User: What kind of surface on the phage tail assembly protein does this nanobody cover?

Target: MPLKPLLLNKKTFTFRDGQSVELHEPTLFQLQKANKAGDDVAQIKSLLFDCTMGELDERFLNGLPLEEFERLAKLVSEFRGIDSKNLDRV

Starting nanobody: QVQLQESGGGLVQAGGSLRLSCAASGNIFSFGAIGWYRQAPGKERELVASIIGYDDTDYADSVKGRFTISRDNAKNTVYLQMNSLKPEDTAVYYCAAASFAGMFLPVLGESDYAYWGQGTQVTVSS

Structure prediction before any mutation:
Amino acid sequence: MPLKPLLLNKKTFTFRDGQSVELHEPTLFQLQKANKAGDDVAQIKSLLFDCTMGELDERFLNGLPLEEFERLAKLVSEFRGIDSKNLDRV
Amino acid sequence: QVQLQESGGGLVQAGGSLRLSCAASGNIFSFGAIGWYRQAPGKERELVASIIGYDDTDYADSVKGRFTISRDNAKNTVYLQMNSLKPEDTAVYYCAAASFAGMFLPVLGESDYAYWGQGTQVTVSS
Repeated sequence: MPLKPLLLNKKTFTFRDGQSVELHEPTLFQLQKANKAGDDVAQIKSLLFDCTMGELDERFLNGLPLEEFERLAKLVSEFRGIDSKNLDRV
Repeated sequence: QVQLQESGGGLVQAGGSLRLSCAASGNIFSFGAIGWYRQAPGKERELVASIIGYDDTDYADSVKGRFTISRDNAKNTVYLQMNSLKPEDTAVYYCAAASFAGMFLPVLGESDYAYWGQGTQVTVSS
């Protein structure tokens, strides 16, 4: 009997206008895919797309204020256990 | 762009100590995962120590117990404390930072480090 996939931890992110999305922790496959995506911005976009099941697509992300994009990236980094205070942002 | 600046290298007698510093500036999303590499003349570059997040550290067998990697997040700086130095530790030491996705990998290879400093020479005399 094959093992069942593990349930992924999740977090809720709320934009400044009150809209919300749910993010799941990245899987190994999603991380490997993002690692091939190019620069850090491209990698963050790849993870945000996959971790929201496609809800945060390229068009939406490219239209975000920089501060909101940075808040999203910080939330993703917290799944690794990296202290968000360690990630200085532009 | 992320920029990394090493400092603290120099000439030291065997048995001595040095502390290398790696300061990061610019967009540093990837500062969460830092590695120190070294390259001796005629040899391949090798990982010496790495730190991911706050305390996820790893060391090459040749430096375990002698070298300690640590970070000061307020200064965006990672340190390599090198004690009980041997002539075999003579090399150019490089600081490297992972890409954003790379810092999530359980094991980082050299190709997972996207940003590199220019290196600092450490020379250990007999």

Advisor: The site is mostly helical and mixes hydrophobic, polar and charged side chains. All structures and outcomes here are computed predictions, judged at the interface, rather than measurements. Numbering runs sequentially along each chain, without an antibody scheme.

User: Does F100L, in the binder's CDR3 loop, leave binding unchanged?

Advisor: No, predicted binding goes down. Neither the starting design nor this variant has a reliable placement on the target, so contacts cannot explain why. The start remains the running best.

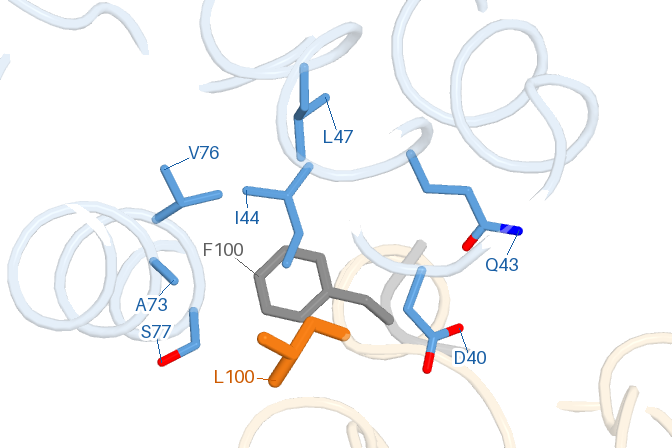
F100L is shown with the old side chain gray, the new one orange, and target residues including Ile44, Ala73 and Val76 blue. Each close-up shows one of several predicted models, with close polar atoms joined by dashes; the text follows the consensus of the predictions, so the two can differ.

User: True or false: the variant with N27D and F29T, in CDR1, binds less tightly than the running best.

Advisor: True, it is predicted to bind less tightly. It adds a negative charge and removes an aromatic ring, but the pose stays uncertain and neither swap can be singled out.

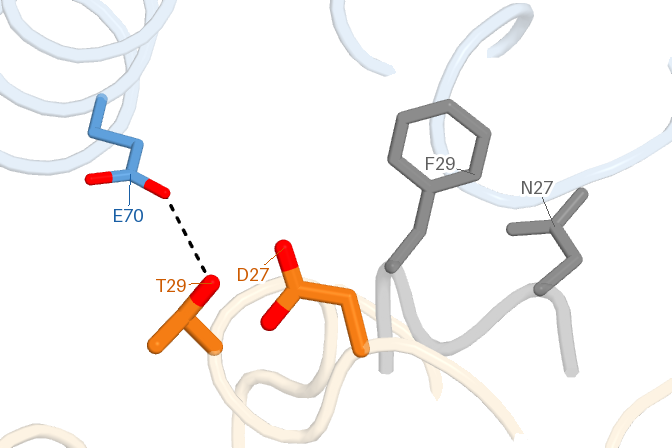
N27D and F29T are overlaid near target Glu70.

User: Is complex formation favored or disfavored by I52Y in CDR2 with S99Q in CDR3?

Advisor: Disfavored, in the prediction. Both side chains grow, but there is still no dependable pose to interpret.

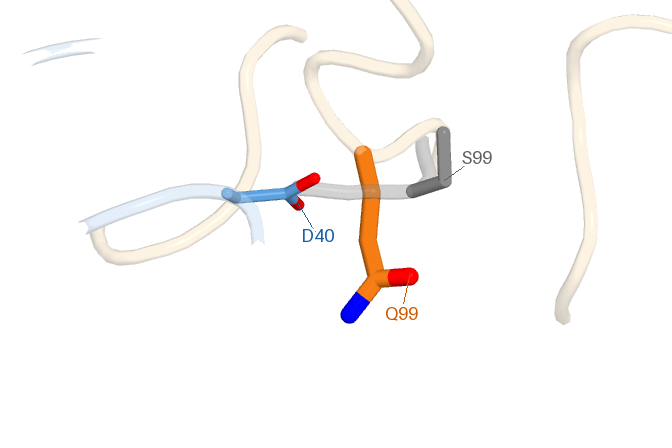
S99Q is overlaid beside target Asp40.

User: Which direction does affinity move with S99R?

Advisor: Upward, as modelled. The nanobody now settles into a definite pose, with Arg99 against target Asp40 and Gln43. A long, positive side chain plausibly suits this acidic and polar patch better than short serine does. This variant becomes the running best.

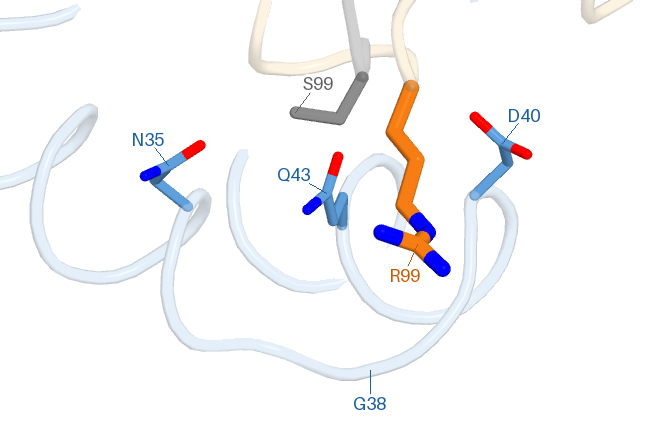
S99R appears with target Asn35, Gly38, Asp40 and Gln43.

User: Would F31Y in CDR1 with F104K in CDR3 disrupt binding?

Advisor: Yes, predicted binding is severely disrupted. In the running best, Phe31 lies against target Ala73, Lys74 and Ser77, and Phe104 against target Leu31, Val76 and Arg80. The variant has no reliable pose. Lysine seems ill suited to hydrophobic neighbors and an arginine, though F31Y may share the blame.

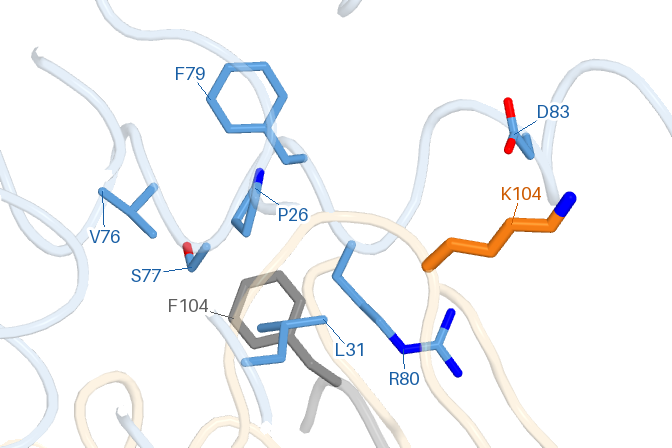
F104K is overlaid among target Pro26, Leu31, Val76 and Arg80.

User: Any binding benefit from F104Y alone?

Advisor: None. It is a large predicted liability, and the pose becomes uncertain. Tyrosine adds only a hydroxyl, which suggests that the spot by target Leu31 and Val76 has little tolerance for extra length or polarity.

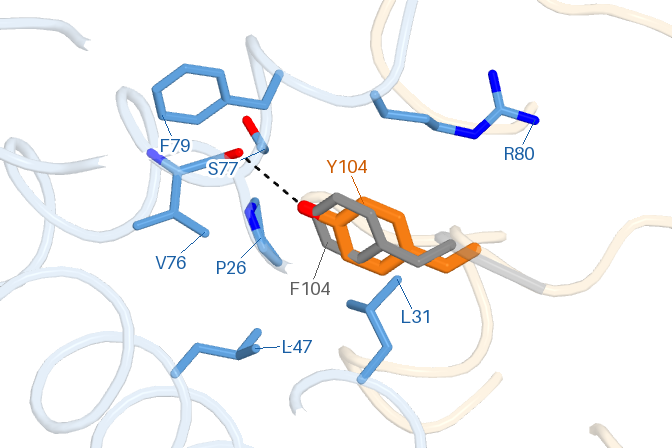
F104Y appears with target Leu31, Val76, Phe79 and Arg80.

User: Does S30L, in CDR1, leave binding unchanged?

Advisor: No, computed binding goes down. Binder Ser30 has no consistent target partner here, and the leucine variant cannot be placed with confidence, so the cause is unclear.

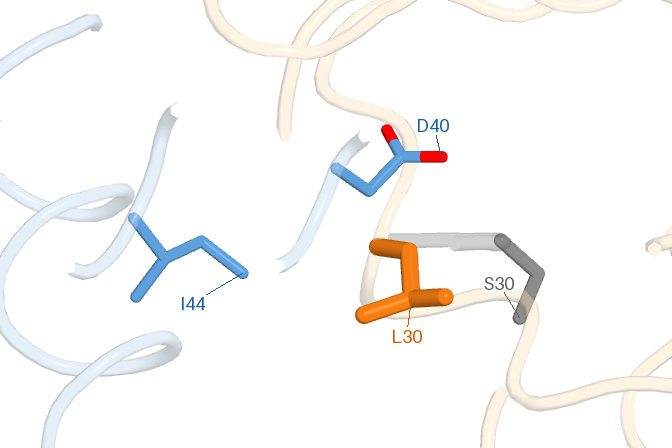
S30L is overlaid near target Asp40 and Ile44.

User: True or false: combining I28M in CDR1 with L105P in CDR3 weakens binding.

Advisor: True, by a wide predicted margin, and no clear pose remains. Binder Ile28 normally nestles against target Ile44, Phe69 and Glu70, while binder Leu105 makes no lasting contact. Methionine might fit poorly, or proline might distort the loop; this variant cannot separate the two.

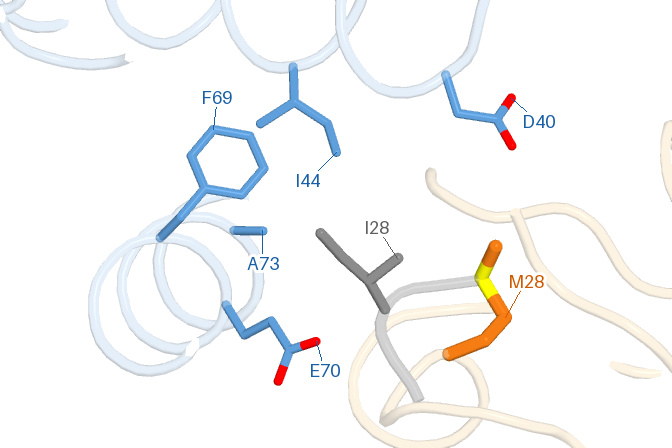
I28M appears with target Ile44, Phe69, Glu70 and Ala73.

User: Is complex formation favored or disfavored by M103Q, in CDR3?

Advisor: Strongly disfavored, as predicted. Binder Met103 rests on target Ser77 and makes a backbone hydrogen bond to target Arg80, whereas glutamine leaves the placement unresolved. Glutamine has the same backbone, so losing the hydrophobic side chain is the likelier cause.

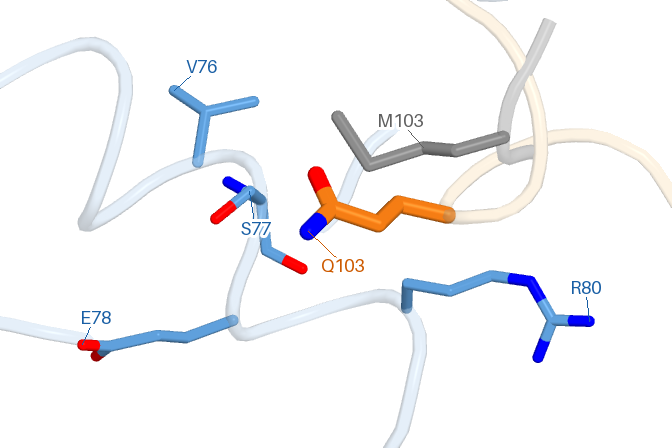
M103Q is overlaid beside target Ser77, Glu78 and Arg80.

User: Which direction does affinity move with I28L?

Advisor: Sharply downward, in the model. Isoleucine's packing against target Ile44, Phe69 and Glu70 gives way to an uncertain pose. Leucine has the same size but branches farther from the backbone, so shape appears to matter beyond hydrophobicity.

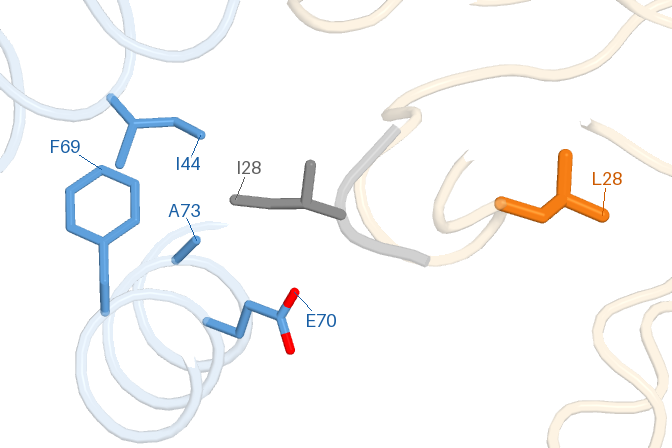
I28L is overlaid among target Ile44, Phe69, Glu70 and Ala73.

User: Would N27S disrupt binding?

Advisor: No, it enhances predicted binding. Neither asparagine nor serine holds a steady contact with the target, so any explanation, such as a change in CDR1 shape, is speculative. The running best now carries S99R and N27S.

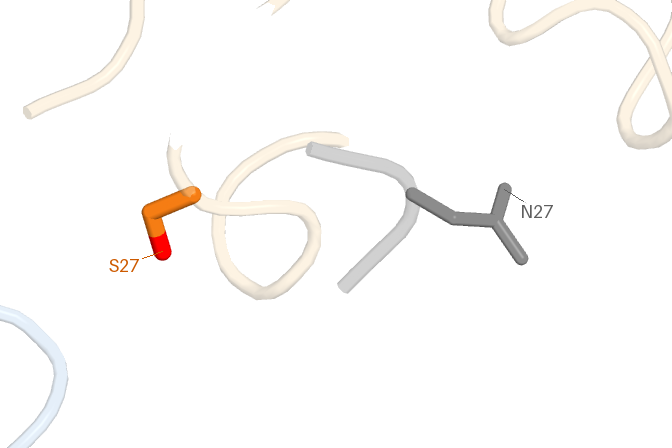
N27S is overlaid with no target residue close enough to draw.

User: Any binding benefit from Y54V, in CDR2?

Advisor: No predicted benefit, and no real harm. Neither side chain consistently engages the target in this pose, which fits the neutral result. The running best keeps Tyr54.

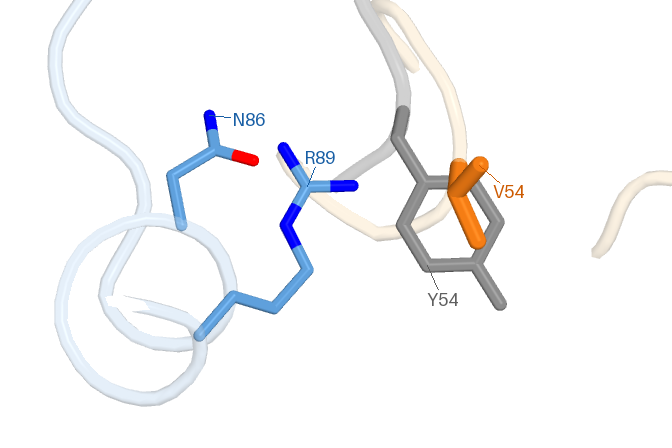
Y54V appears with target Asn86 and Arg89.

User: Do F100S and L105R together leave binding unchanged?

Advisor: No, predicted binding falls steeply, and the pose loses definition. Binder Phe100 contacts target Ile44, Leu47, Ala73, Val76 and Ser77, with backbone hydrogen bonds to target Asp40 and Gln43. Binder Leu105 only grazes target Asn35 and Arg80. Serine probably leaves a hydrophobic hollow unfilled, although a new positive charge near target Arg80 could also hurt.

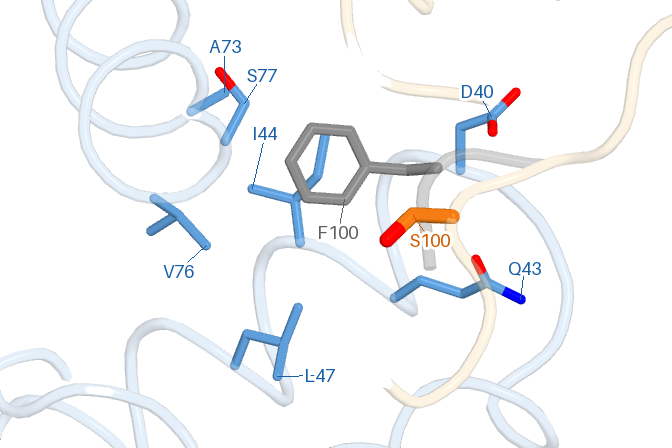
F100S is overlaid among target Ile44, Leu47, Ala73 and Val76.

User: True or false: the variant with S30L and, in CDR3, A101L binds less tightly than the running best.

Advisor: False; it is predicted to bind more tightly and becomes the running best. Binder Leu101 keeps alanine's packing against target Ala34, Asn35 and Gln43 and reaches Leu47, though the backbone hydrogen bond to Gln43 goes. Binder position 30 trades a hydrogen bond it has by now with target Asp40 for contact with Val41.

The pose also shifts. Binder Phe29, Tyr54 and Asp56 meet target Leu66, Lys74 and Arg80, respectively. Phe29 leaves target Ile44, and binder Phe100 loses target Ser77 and its backbone bond to Gln43. Since S30L alone hurts an earlier design, fuller packing by Leu101 is a plausible cause, but no variant isolates it.

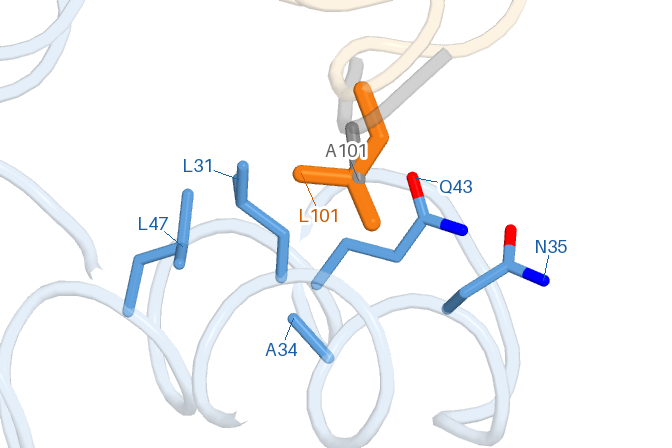
A101L appears with target Ala34, Asn35, Gln43 and Leu47.

User: On this running best, is complex formation favored or disfavored by Y54V?

Advisor: Disfavored, as computed, so Tyr54 stays. Tyrosine now touches target Lys74 and Ser77; valine does too, but may cover them less fully. Elsewhere, binder Phe29 loses target Leu66, Phe69 and Glu70. New contacts from binder Ser27 to target Glu70 and binder Leu30 to target Ile44 apparently do not compensate. The same swap can be harmless in one pose and costly in another.

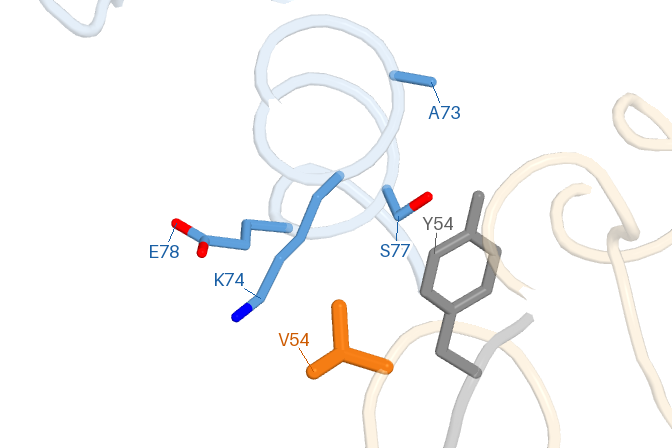
Y54V appears with target Ala73, Lys74, Ser77 and Glu78.

User: Which direction does affinity move with F29A in CDR1 plus A114K in CDR3?

Advisor: Upward, in the prediction, and both are kept. Binder Lys114 forms a salt bridge with target Asp40, where alanine has no steady contact. Binder Ala29 retains target Phe69 and Glu70 but gives up Leu66 and Ala73, while binder Leu30 moves from target Val41 to Ile44 and Phe69. Binder Arg99 exchanges its salt bridge with target Asp40 and its hydrogen bond to the Gly38 backbone for a hydrogen bond to Asn35. The new charge pair and the repacking may both contribute.

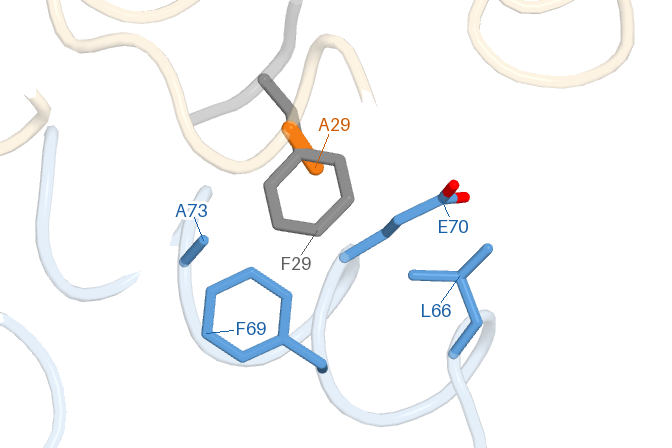
F29A appears with target Leu66, Phe69, Glu70 and Ala73.

User: Which design is best overall?

Advisor: That variant, carrying N27S, F29A, S30L, S99R, A101L and A114K. It is predicted to bind far better than the start, with a confidently modelled interface.

Final sequence: QVQLQESGGGLVQAGGSLRLSCAASGSIALFGAIGWYRQAPGKERELVASIIGYDDTDYADSVKGRFTISRDNAKNTVYLQMNSLKPEDTAVYYCAAARFLGMFLPVLGESDYKYWGQGTQVTVSS

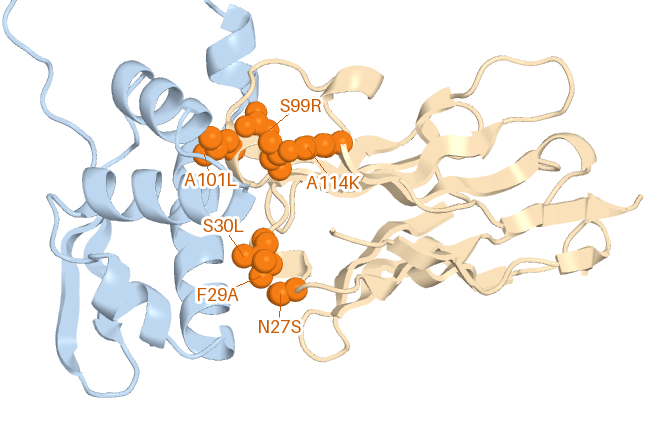
The whole complex shows the target pale blue, the binder pale orange, and side chains that differ from the start as orange spheres.

User: What does this target want from a binder?

Advisor: The predictions favor a hydrophobic CDR3 core: Phe100 against target Ile44, Ala73 and Val76; Leu101 reaching target Leu47; Met103 against target Ser77 and Arg80; and Phe104 by target Pro26, Leu31 and Val76.

Around it, they favor complementary polar groups. Binder Arg99 hydrogen-bonds to target Asn35 and Gln43, binder Lys114 and Tyr115 engage target Asp40, and binder Asp56 pairs with target Arg80. The binder's aromatic Tyr54 covers target Ala73 and Lys74, while its small Ser27 and Ala29, with hydrophobic Leu30, lie along target Leu66, Phe69 and Ile44.

They argue against shrinking binder Phe100 or Tyr54, or making positions 103 and 104 more polar. Binder Ile28 is also best kept: although it is not among the final contacts, even leucine there sharply lowers predicted binding in an earlier pose.